# Designing an antibody Fv against SAR1071

The target is the UPF0223 protein SAR1071 from Staphylococcus aureus.

Target sequence: MEYEYPIDLDWSNEEMILVINFFNHVEKYYESGVTAGDFMDAYKRFKEIVPAKAEEKQIFNTFEKSSGYNSYKAVQDVKTHSEEQRVTAKK

Starting Fv, numbered sequentially along each chain: VH: EVQLVQSGAEVKKPGESLKISCKGSGYSLSDPWFGWVRQMPGKGLEWMGIINPNTSRARYSPSFQGQVTISADKSITTAYLQWSSLKASDTAMYYCARLWFDEDFHLTMLWGQGTLVTVSS VL: DIVMTQTPLSSPVTLGQPASISCRSSQSLEDELGDASLSWLQQRPGQPPRLLIYEASNRESGVPDRFSGSGAGTDFTLKISRVEAEDVGVYYCMQLYARPFTFGGGTKVEIK

The two are predicted to dock like this:
């Protein structure tokens, strides 16, 4: 099942790919697990596109409405792990 | 240690073009942004725009959109602010700032020394 | 755009006395975690701006502890507990919450 990803028409193709890649890591966090280092690298690349918290909030809320996944909770949980650890969403 | 060095003061006439620079040193290229800020004589600070050198994508404040060009050369850690045709009202001090996220993803910054641009007949 | 309103415009202060500068934003600057994207800058006469406080209350490295920031939501305060001669200048609040980033109008601190 493909989730509908947030898209900003002002993004370049390269920017869009980086944003979608981050949300693929959020999906993995909830569905099967993700390596903390890989997740945080994807988040860092996302923040390079979306440095402002207001835009991040809008984008995360849009993705949550379409997917049911909370990207804020994912980032906060993964941040607390060493980069080698595999992390999966908690109940 | 992060440092920003801007190009020297400029005296120009209306209608001339200009490109000023801001060079960063002592920092990893993977994280930083450059921002440009205008301060007109005796006035406050105005954010002009921000650029990520890694993506070369500039974002402008609405009042500066179409008025200036912000660009970057990642290979030499340098950002540029450019006018195709200067006006007397462009007379101002122009600051660059370098922005990055700390370990807690709080956006922080450091400022260049400024470039004075004077545009007069 | 987020409008940042500073008061007072000018704050003449006797050496050694406190100064207090207010900044109000047109909308909340807080994220989901309660952190506020509000910075305070100092600009001494003839010098570039200098970061004093980021995220409302975090003092930048090398900034004296007589500077403190507080506030949440839309209301923020910069305090100087005992003003020194080197503190003369213009102070700006700046929001980094939403693009375009915006500044307050500035508050001039001067010695009476």
């Amino acid at each position: 099942m493909e989730y509908e990803y947030p898209i900003d028409l002002d993004w370049s193709n390269e920017e869009m790919i980086l944003v979608i890649n981050f949300f693929n890591h959020v999906e993995k966090y909830y569905e099967s697990g993700v390596t903390a280092g890989d997740f945080m690298d994807a988040y860092k690349r996302f923040k390079e596109i979306v440095p402002a918290k207001a835009e991040e909030k809008q984008i995360f809320n849009t993705f949550e409405k379409s997917s049911g996944y909370n990207s804020y909770k994912a980032v906060q949980d993964v941040k607390t792990h060493s980069e080698e650890q595999r992390v999966t969403a908690k109940k | 240690e992060v440092q920003l060095v801007q190009s020297g003061a400029e005296v120009k006439k209306p209608g001339e073009s200009l490109k000023i620079s801001c060079k960063g040193s002592g920092y990893s290229l993977s994280d930083p942004w450059f921002g440009w800020v205008r301060q007109m004589p005796g006035k406050g600070l105005e954010w002009m725009g921000i650029i990520n050198p890694n993506t070369s994508r500039a974002r402008y404040s609405p009042s500066f959109q179409g008025q200036v060009t912000i660009s970057a050369d990642k290979s030499i850690t340098t950002a540029y602010l450019q006018w195709s045709s200067l006006k007397a009202s462009d007379t101002a001090m122009y600051y660059c700032a370098r922005l990055w996220f700390d370990e807690d993803f709080h956006l922080t910054m450091l400022w260049g020394q400024g470039t004075l641009v004077t545009v007069s007949s | 755009d987020i409008v940042m309103t500073q008061t007072p415009l000018s704050s003449p202060v006797t050496l050694g006395q406190p100064a207090s500068i207010s900044c109000r934003s047109s909308q909340s600057l807080e994220d989901e975690l309660g952190d506020a994207s509000l910075s305070w800058l100092q600009q001494r006469p003839g010098q570039p701006p200098r970061l004093l406080i980021y995220e409302a209350s975090n003092r930048e490295s090398g900034v004296p502890d007589r500077f403190s920031g507080s506030g949440a939501g839309t209301d923020f305060t910069l305090k100087i507990s005992r003003v020194e001669a080197e503190d003369v200048g213009v102070y700006y609040c700046m929001q980094l919450y939403a693009r375009p980033f915006t500044f307050g109008g500035g508050t001039k601190v001067e010695i009476k």

All structures and all effects of edits described here come from computer prediction, not from measurement.

## Mutant 1

In the presence of heavy Phe101Tyr and heavy Phe105Val, predicted binding appears diminished. Within CDR-H3, Tyr101 still rests on target Lys47 and Pro51 and adds a hydrogen bond to the Pro51 backbone. Heavy Phe105 spans target Met40, Tyr43 and Lys47, whereas valine reaches only Tyr43. The lost packing may outweigh the new bond. The starting Fv remains the working design.

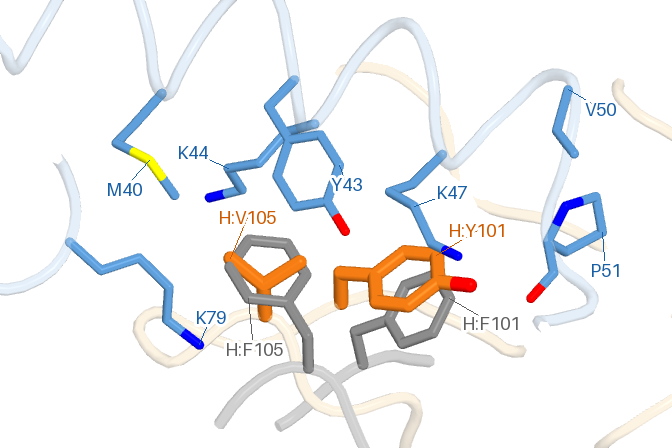
Heavy Phe101Tyr and Phe105Val near target Met40, Tyr43, Lys47 and Pro51, with old side chains gray, new ones orange and target residues blue. Only one of the repeated predictions is pictured each time, with dashes for its possible hydrogen bonds; only those that persist from model to model count as bonds in the text.

## Mutant 2

With heavy Asn54Asp and heavy Arg57Glu applied, binding is expected to be greatly reduced. In CDR-H2, Asn54 has no stable contact, but Arg57 forms a salt bridge with target Glu15 and a hydrogen bond to the target Asp10 backbone. The mutant cannot be placed reliably on the target, plausibly because both new carboxylates face an acidic patch. Neither edit is kept.

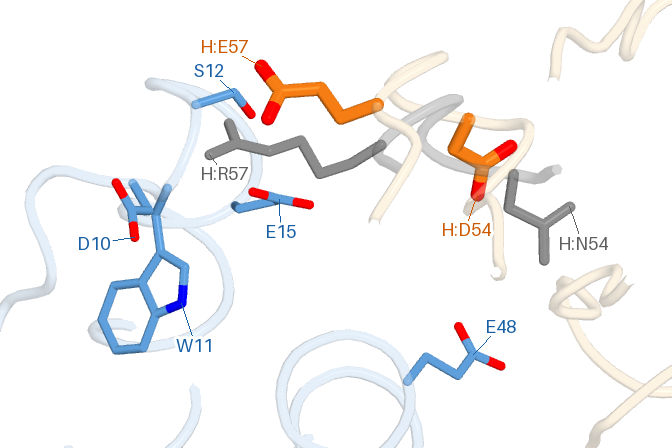
Heavy Asn54Asp and Arg57Glu near target Asp10, Glu15 and Glu48.

## Mutant 3

After light Glu32Gly and light Ser37Gly, modelled binding is improved. Both CDR-L1 positions give up contacts: Glu32 its packing against target Tyr72, and Ser37 its hydrogen bond to target Lys53. Light Leu33 now lies against Tyr72, so the glycines may let the loop settle with a nonpolar side chain on that ring. Both edits enter the working design.

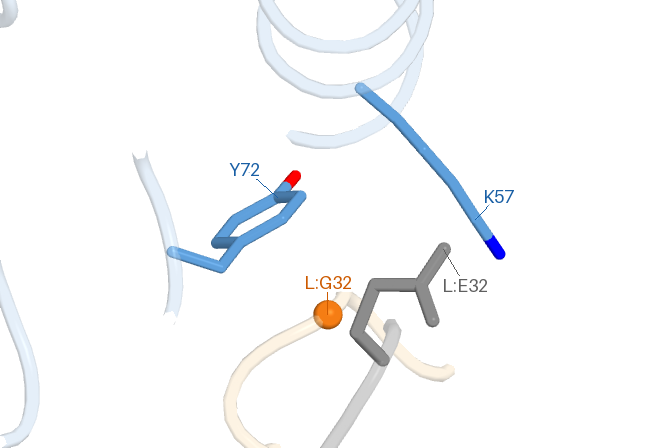
Light Glu32Gly near target Lys57 and Tyr72.

## Mutant 4

Heavy Thr55Gln with light Asp35Ile is predicted to be unfavorable. The glutamine keeps threonine's packing against target Glu15 and adds a hydrogen bond, while light position 35 only grazes target Lys53 before and after. CDR-L1 also gains backbone hydrogen bonds with target Lys57 and Tyr72, so the contacts do not explain the decline. The working design is unchanged.

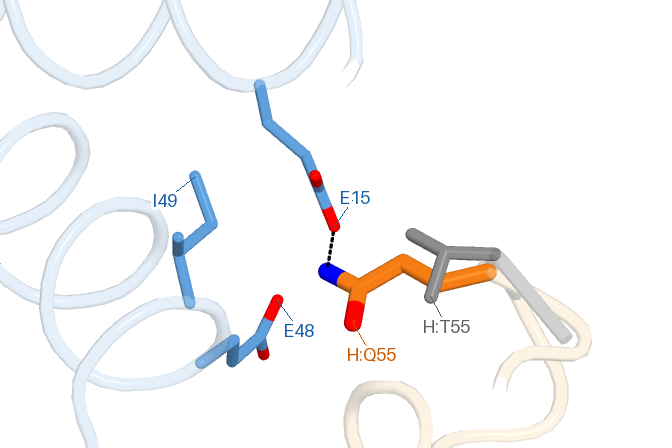
Heavy Thr55Gln near target Glu15, Glu48 and Ile49.

## Mutant 5

In the presence of light Leu33Asn and light Tyr97Phe, computed binding appears sharply diminished. Asn33 still meets target Tyr72 and Gln76, and Phe97 in CDR-L3 keeps its packing and backbone hydrogen bonds with target Lys53 and Ala54. These contacts offer little explanation, though a polar amide may suit Tyr72 less well than leucine, or the lost hydroxyl may matter. Both edits are dropped.

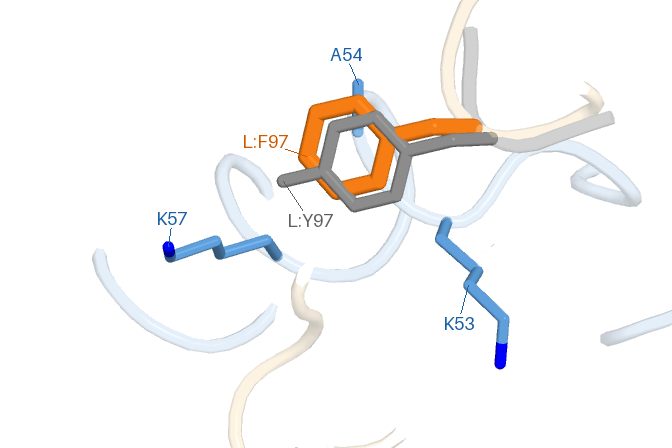
Light Tyr97Phe near target Lys53, Ala54 and Lys57.

## Mutant 6

With light Leu29Asp and light Glu55Gln applied, predicted binding is much reduced. Light position 29 loses only a glancing contact, but the salt bridges from light Glu55 and light Asp31 to target Lys53 both disappear. Light Asp35 picks up that lysine, which seems a poor substitute for the original pair of carboxylates. The working design stays as it is.

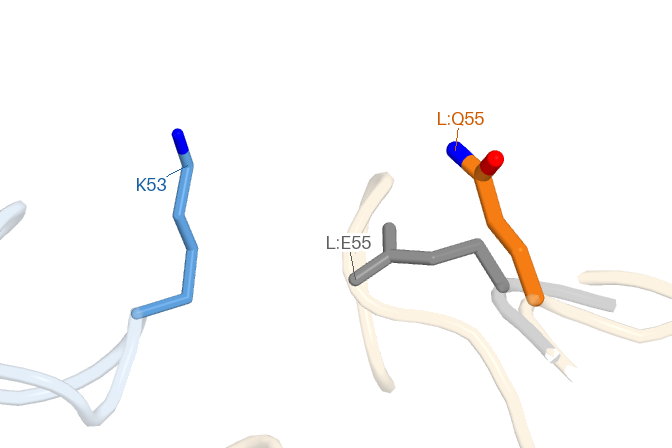
Light Glu55Gln near target Lys53.

## Mutant 7

After heavy Trp33Leu and light Leu33Phe, binding is predicted to improve. In CDR-H1, the smaller leucine releases target Lys47 but stays against target Glu48 and Pro51. In CDR-L1, phenylalanine covers target Val75 as well as Tyr72 and Gln76, perhaps filling this helical surface better. Salt bridges also form from heavy Asp31 to target Lys44 and from heavy Arg59 to target Glu15. Neither edit can be credited alone, and both are carried forward.

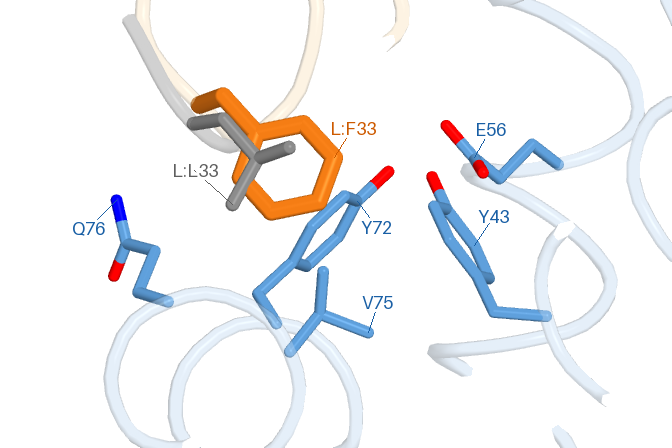
Light Leu33Phe near target Tyr43, Tyr72, Val75 and Gln76.

## Mutant 8

Heavy Asn54Ser with light Asp31Glu is computed to be strongly unfavorable. Heavy position 54 is marginal to the interface with either residue. Light Asp31 lies against target Lys53 in a salt bridge, whereas the longer glutamate merely brushes target Lys57. Light Phe33 also leaves target Val75 and Gln76, suggesting that the same charge at a different reach may displace the loop. Neither edit is kept.

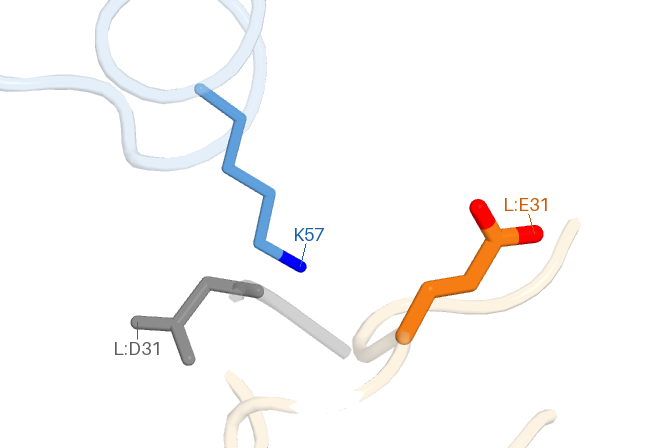
Light Asp31Glu near target Lys57, with the old binder overlaid on the new pose.

## Mutant 9

In the presence of heavy Arg59His and light Tyr97Ala, modelled binding appears greatly diminished. Histidine loses the arginine's salt bridge to target Glu15. Alanine retains the backbone hydrogen bonds to target Lys53 and Ala54 but not the ring's packing against them. Those bonds alone may be insufficient, although the two edits cannot be separated. Both are discarded.

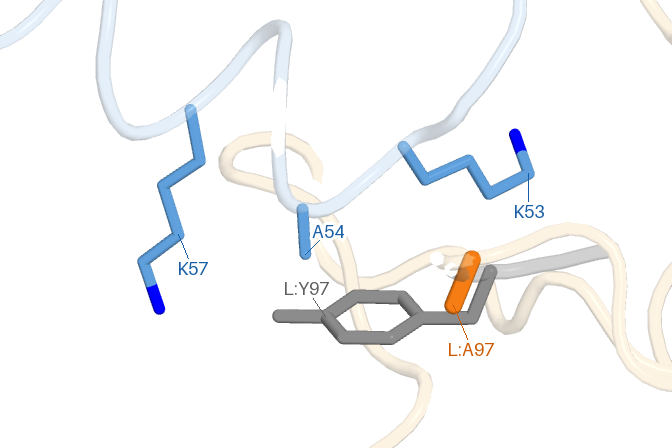
Light Tyr97Ala near target Lys53, Ala54 and Lys57.

## Mutant 10

With heavy Asn52Val and light Phe33Glu applied, binding is expected to fall steeply. Valine's side chain cannot replace asparagine's hydrogen bond to the target Glu48 backbone. Glutamate stays on target Tyr72 but loses Val75 and Gln76, and light Asp31 loses its salt bridge to target Lys53. A charge probably suits this partly nonpolar patch poorly. The working design is unchanged.

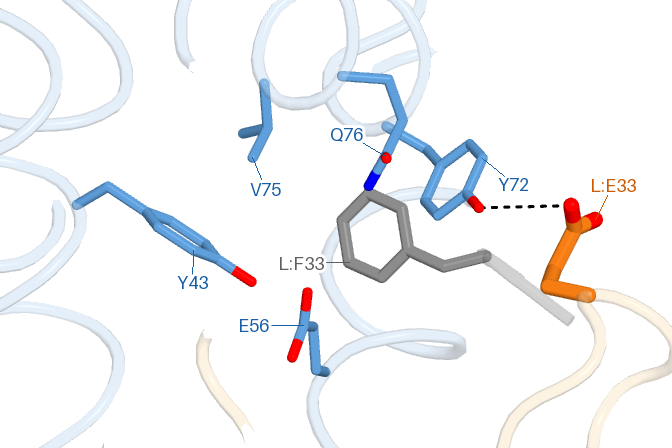
Light Phe33Glu near target Tyr72, Val75 and Gln76.

## Mutant 11

After heavy Phe105Ile and light Arg99Leu, computed binding is improved. Isoleucine gives up target Met40 but holds Tyr43 and Lys44. Leucine trades a salt bridge with target Glu55 for nonpolar contact with target Ala52. Heavy Arg59 switches from target Glu15 to target Glu55, heavy Thr55 hydrogen-bonds to target Glu15, and heavy Phe101 extends onto target Glu48. The gain may reflect this wider rearrangement. Both edits join the working design.

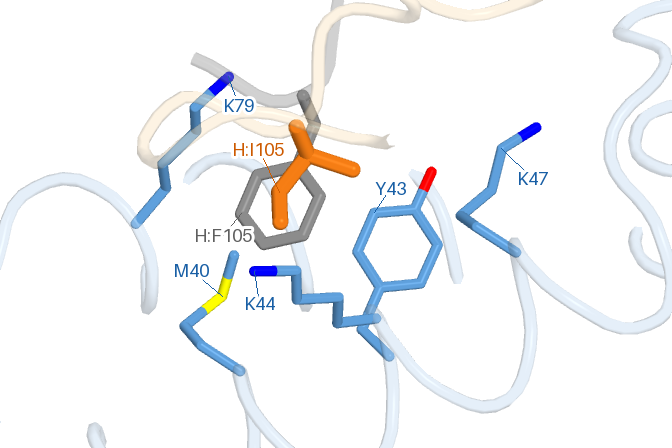
Heavy Phe105Ile near target Met40, Tyr43 and Lys44.

## Mutant 12

Heavy Phe101Trp with heavy Ile105Gly is predicted to be unfavorable. Tryptophan still covers target Lys47, Glu48 and Pro51, but loses phenylalanine's packing and backbone hydrogen bond with target Lys44. Glycine has no side chain to lay against target Tyr43 and Lys44, so both edits may loosen CDR-H3 from this helix. Neither is kept.

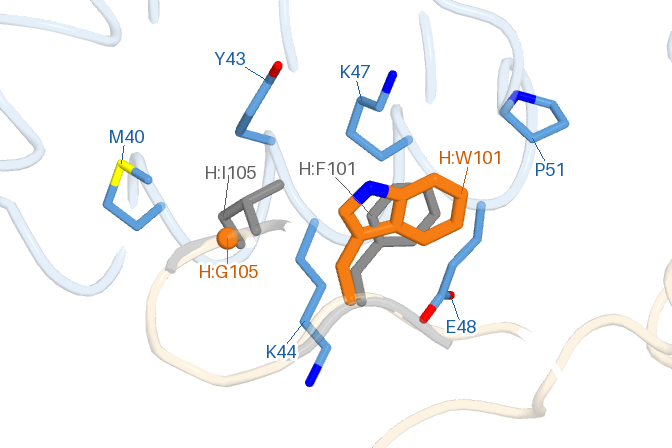
Heavy Phe101Trp and Ile105Gly near target Tyr43, Lys44, Lys47, Glu48 and Pro51.

## Mutant 13

In the presence of heavy Arg59Asn and heavy Phe101Glu, predicted binding appears sharply diminished. Asparagine loses the salt bridge to target Glu55. Glutamate pairs with target Lys47 but abandons Lys44, Glu48 and Pro51, and an ion pair probably cannot replace the ring's broad contact. Both edits are dropped.

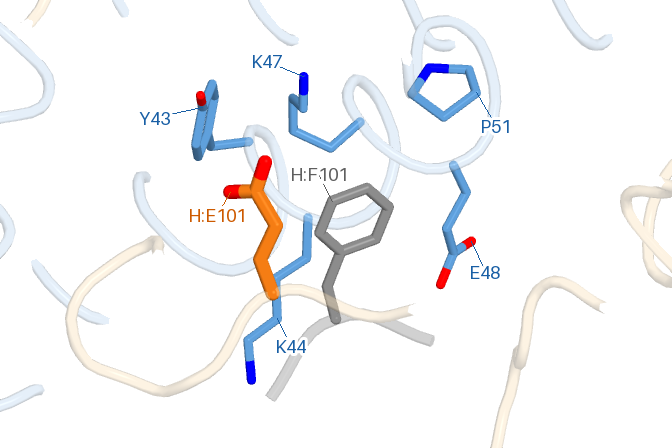
Heavy Phe101Glu near target Lys44, Lys47, Glu48 and Pro51.

## Mutant 14

With heavy Arg59Phe and heavy Asp104Glu applied, binding is expected to be roughly maintained. Heavy position 104 keeps its backbone hydrogen bond with target Lys79. Phenylalanine loses the salt bridge to target Glu55, which suggests that the bridge is dispensable and that heavy Phe101Glu is the main liability in mutant 13. The working design stays as it is.

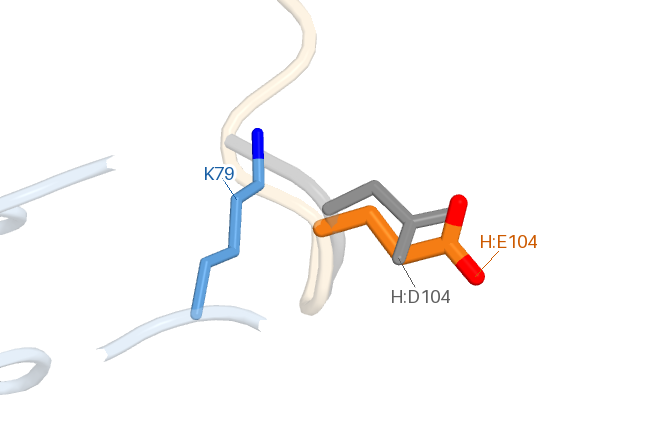
Heavy Asp104Glu near target Lys79.

## Mutant 15

After heavy Ile105Val and light Tyr97Leu, modelled binding is reduced. Valine keeps target Tyr43 but exchanges Lys44 for Lys47. Leucine preserves the backbone hydrogen bonds to target Lys53 and Ala54, yet no longer rests against Ala54. Either smaller side chain may fit less snugly. Neither edit is kept.

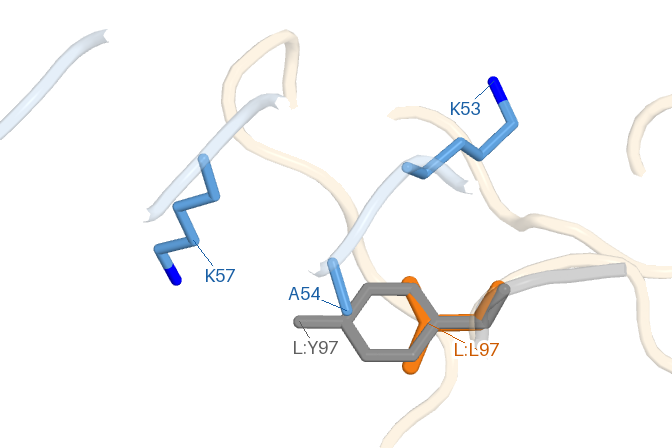
Light Tyr97Leu near target Lys53, Ala54 and Lys57.

## The final design

The best design is mutant 11, predicted to bind far better than the starting Fv, with a confidently modelled interface. It carries heavy Trp33Leu and Phe105Ile, and light Glu32Gly, Leu33Phe, Ser37Gly and Arg99Leu.

Final sequence: VH: EVQLVQSGAEVKKPGESLKISCKGSGYSLSDPLFGWVRQMPGKGLEWMGIINPNTSRARYSPSFQGQVTISADKSITTAYLQWSSLKASDTAMYYCARLWFDEDIHLTMLWGQGTLVTVSS VL: DIVMTQTPLSSPVTLGQPASISCRSSQSLEDGFGDAGLSWLQQRPGQPPRLLIYEASNRESGVPDRFSGSGAGTDFTLKISRVEAEDVGVYYCMQLYALPFTFGGGTKVEIK

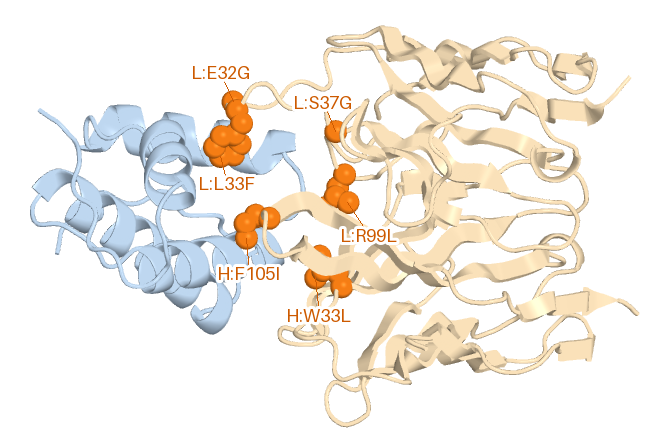
The final complex, with the target pale blue, the binder pale orange and side chains that differ from the start as orange spheres.

## What the target wants

Because the edits come in pairs, preferences at single positions are inferences. The predictions favor nonpolar side chains on the target's helices: phenylalanine at heavy 101 across target Lys44, Lys47, Glu48 and nearby Pro51, isoleucine at heavy 105 on target Tyr43 and Lys44, and phenylalanine at light 33 on target Tyr43, Tyr72, Val75 and Gln76. Leucines at heavy 33 and light 99 suit target Pro51 and Ala52, and glycines at light 32 and 37 are favored together.

Around target Lys53, the predictions favor the carboxylates of light Asp31 and light Glu55, with light Tyr97 supplying both packing and backbone hydrogen bonds. In CDR-H2, they favor Asn52 at the target Glu48 backbone and a positive Arg57 beside target Glu15.

They disfavor acids at heavy 57, heavy 101 and light 33, shrinking heavy 105 to valine or glycine, replacing light Tyr97, and disturbing the salt bridges to target Lys53. Extra hydrogen bonds alone do not reliably improve predicted binding.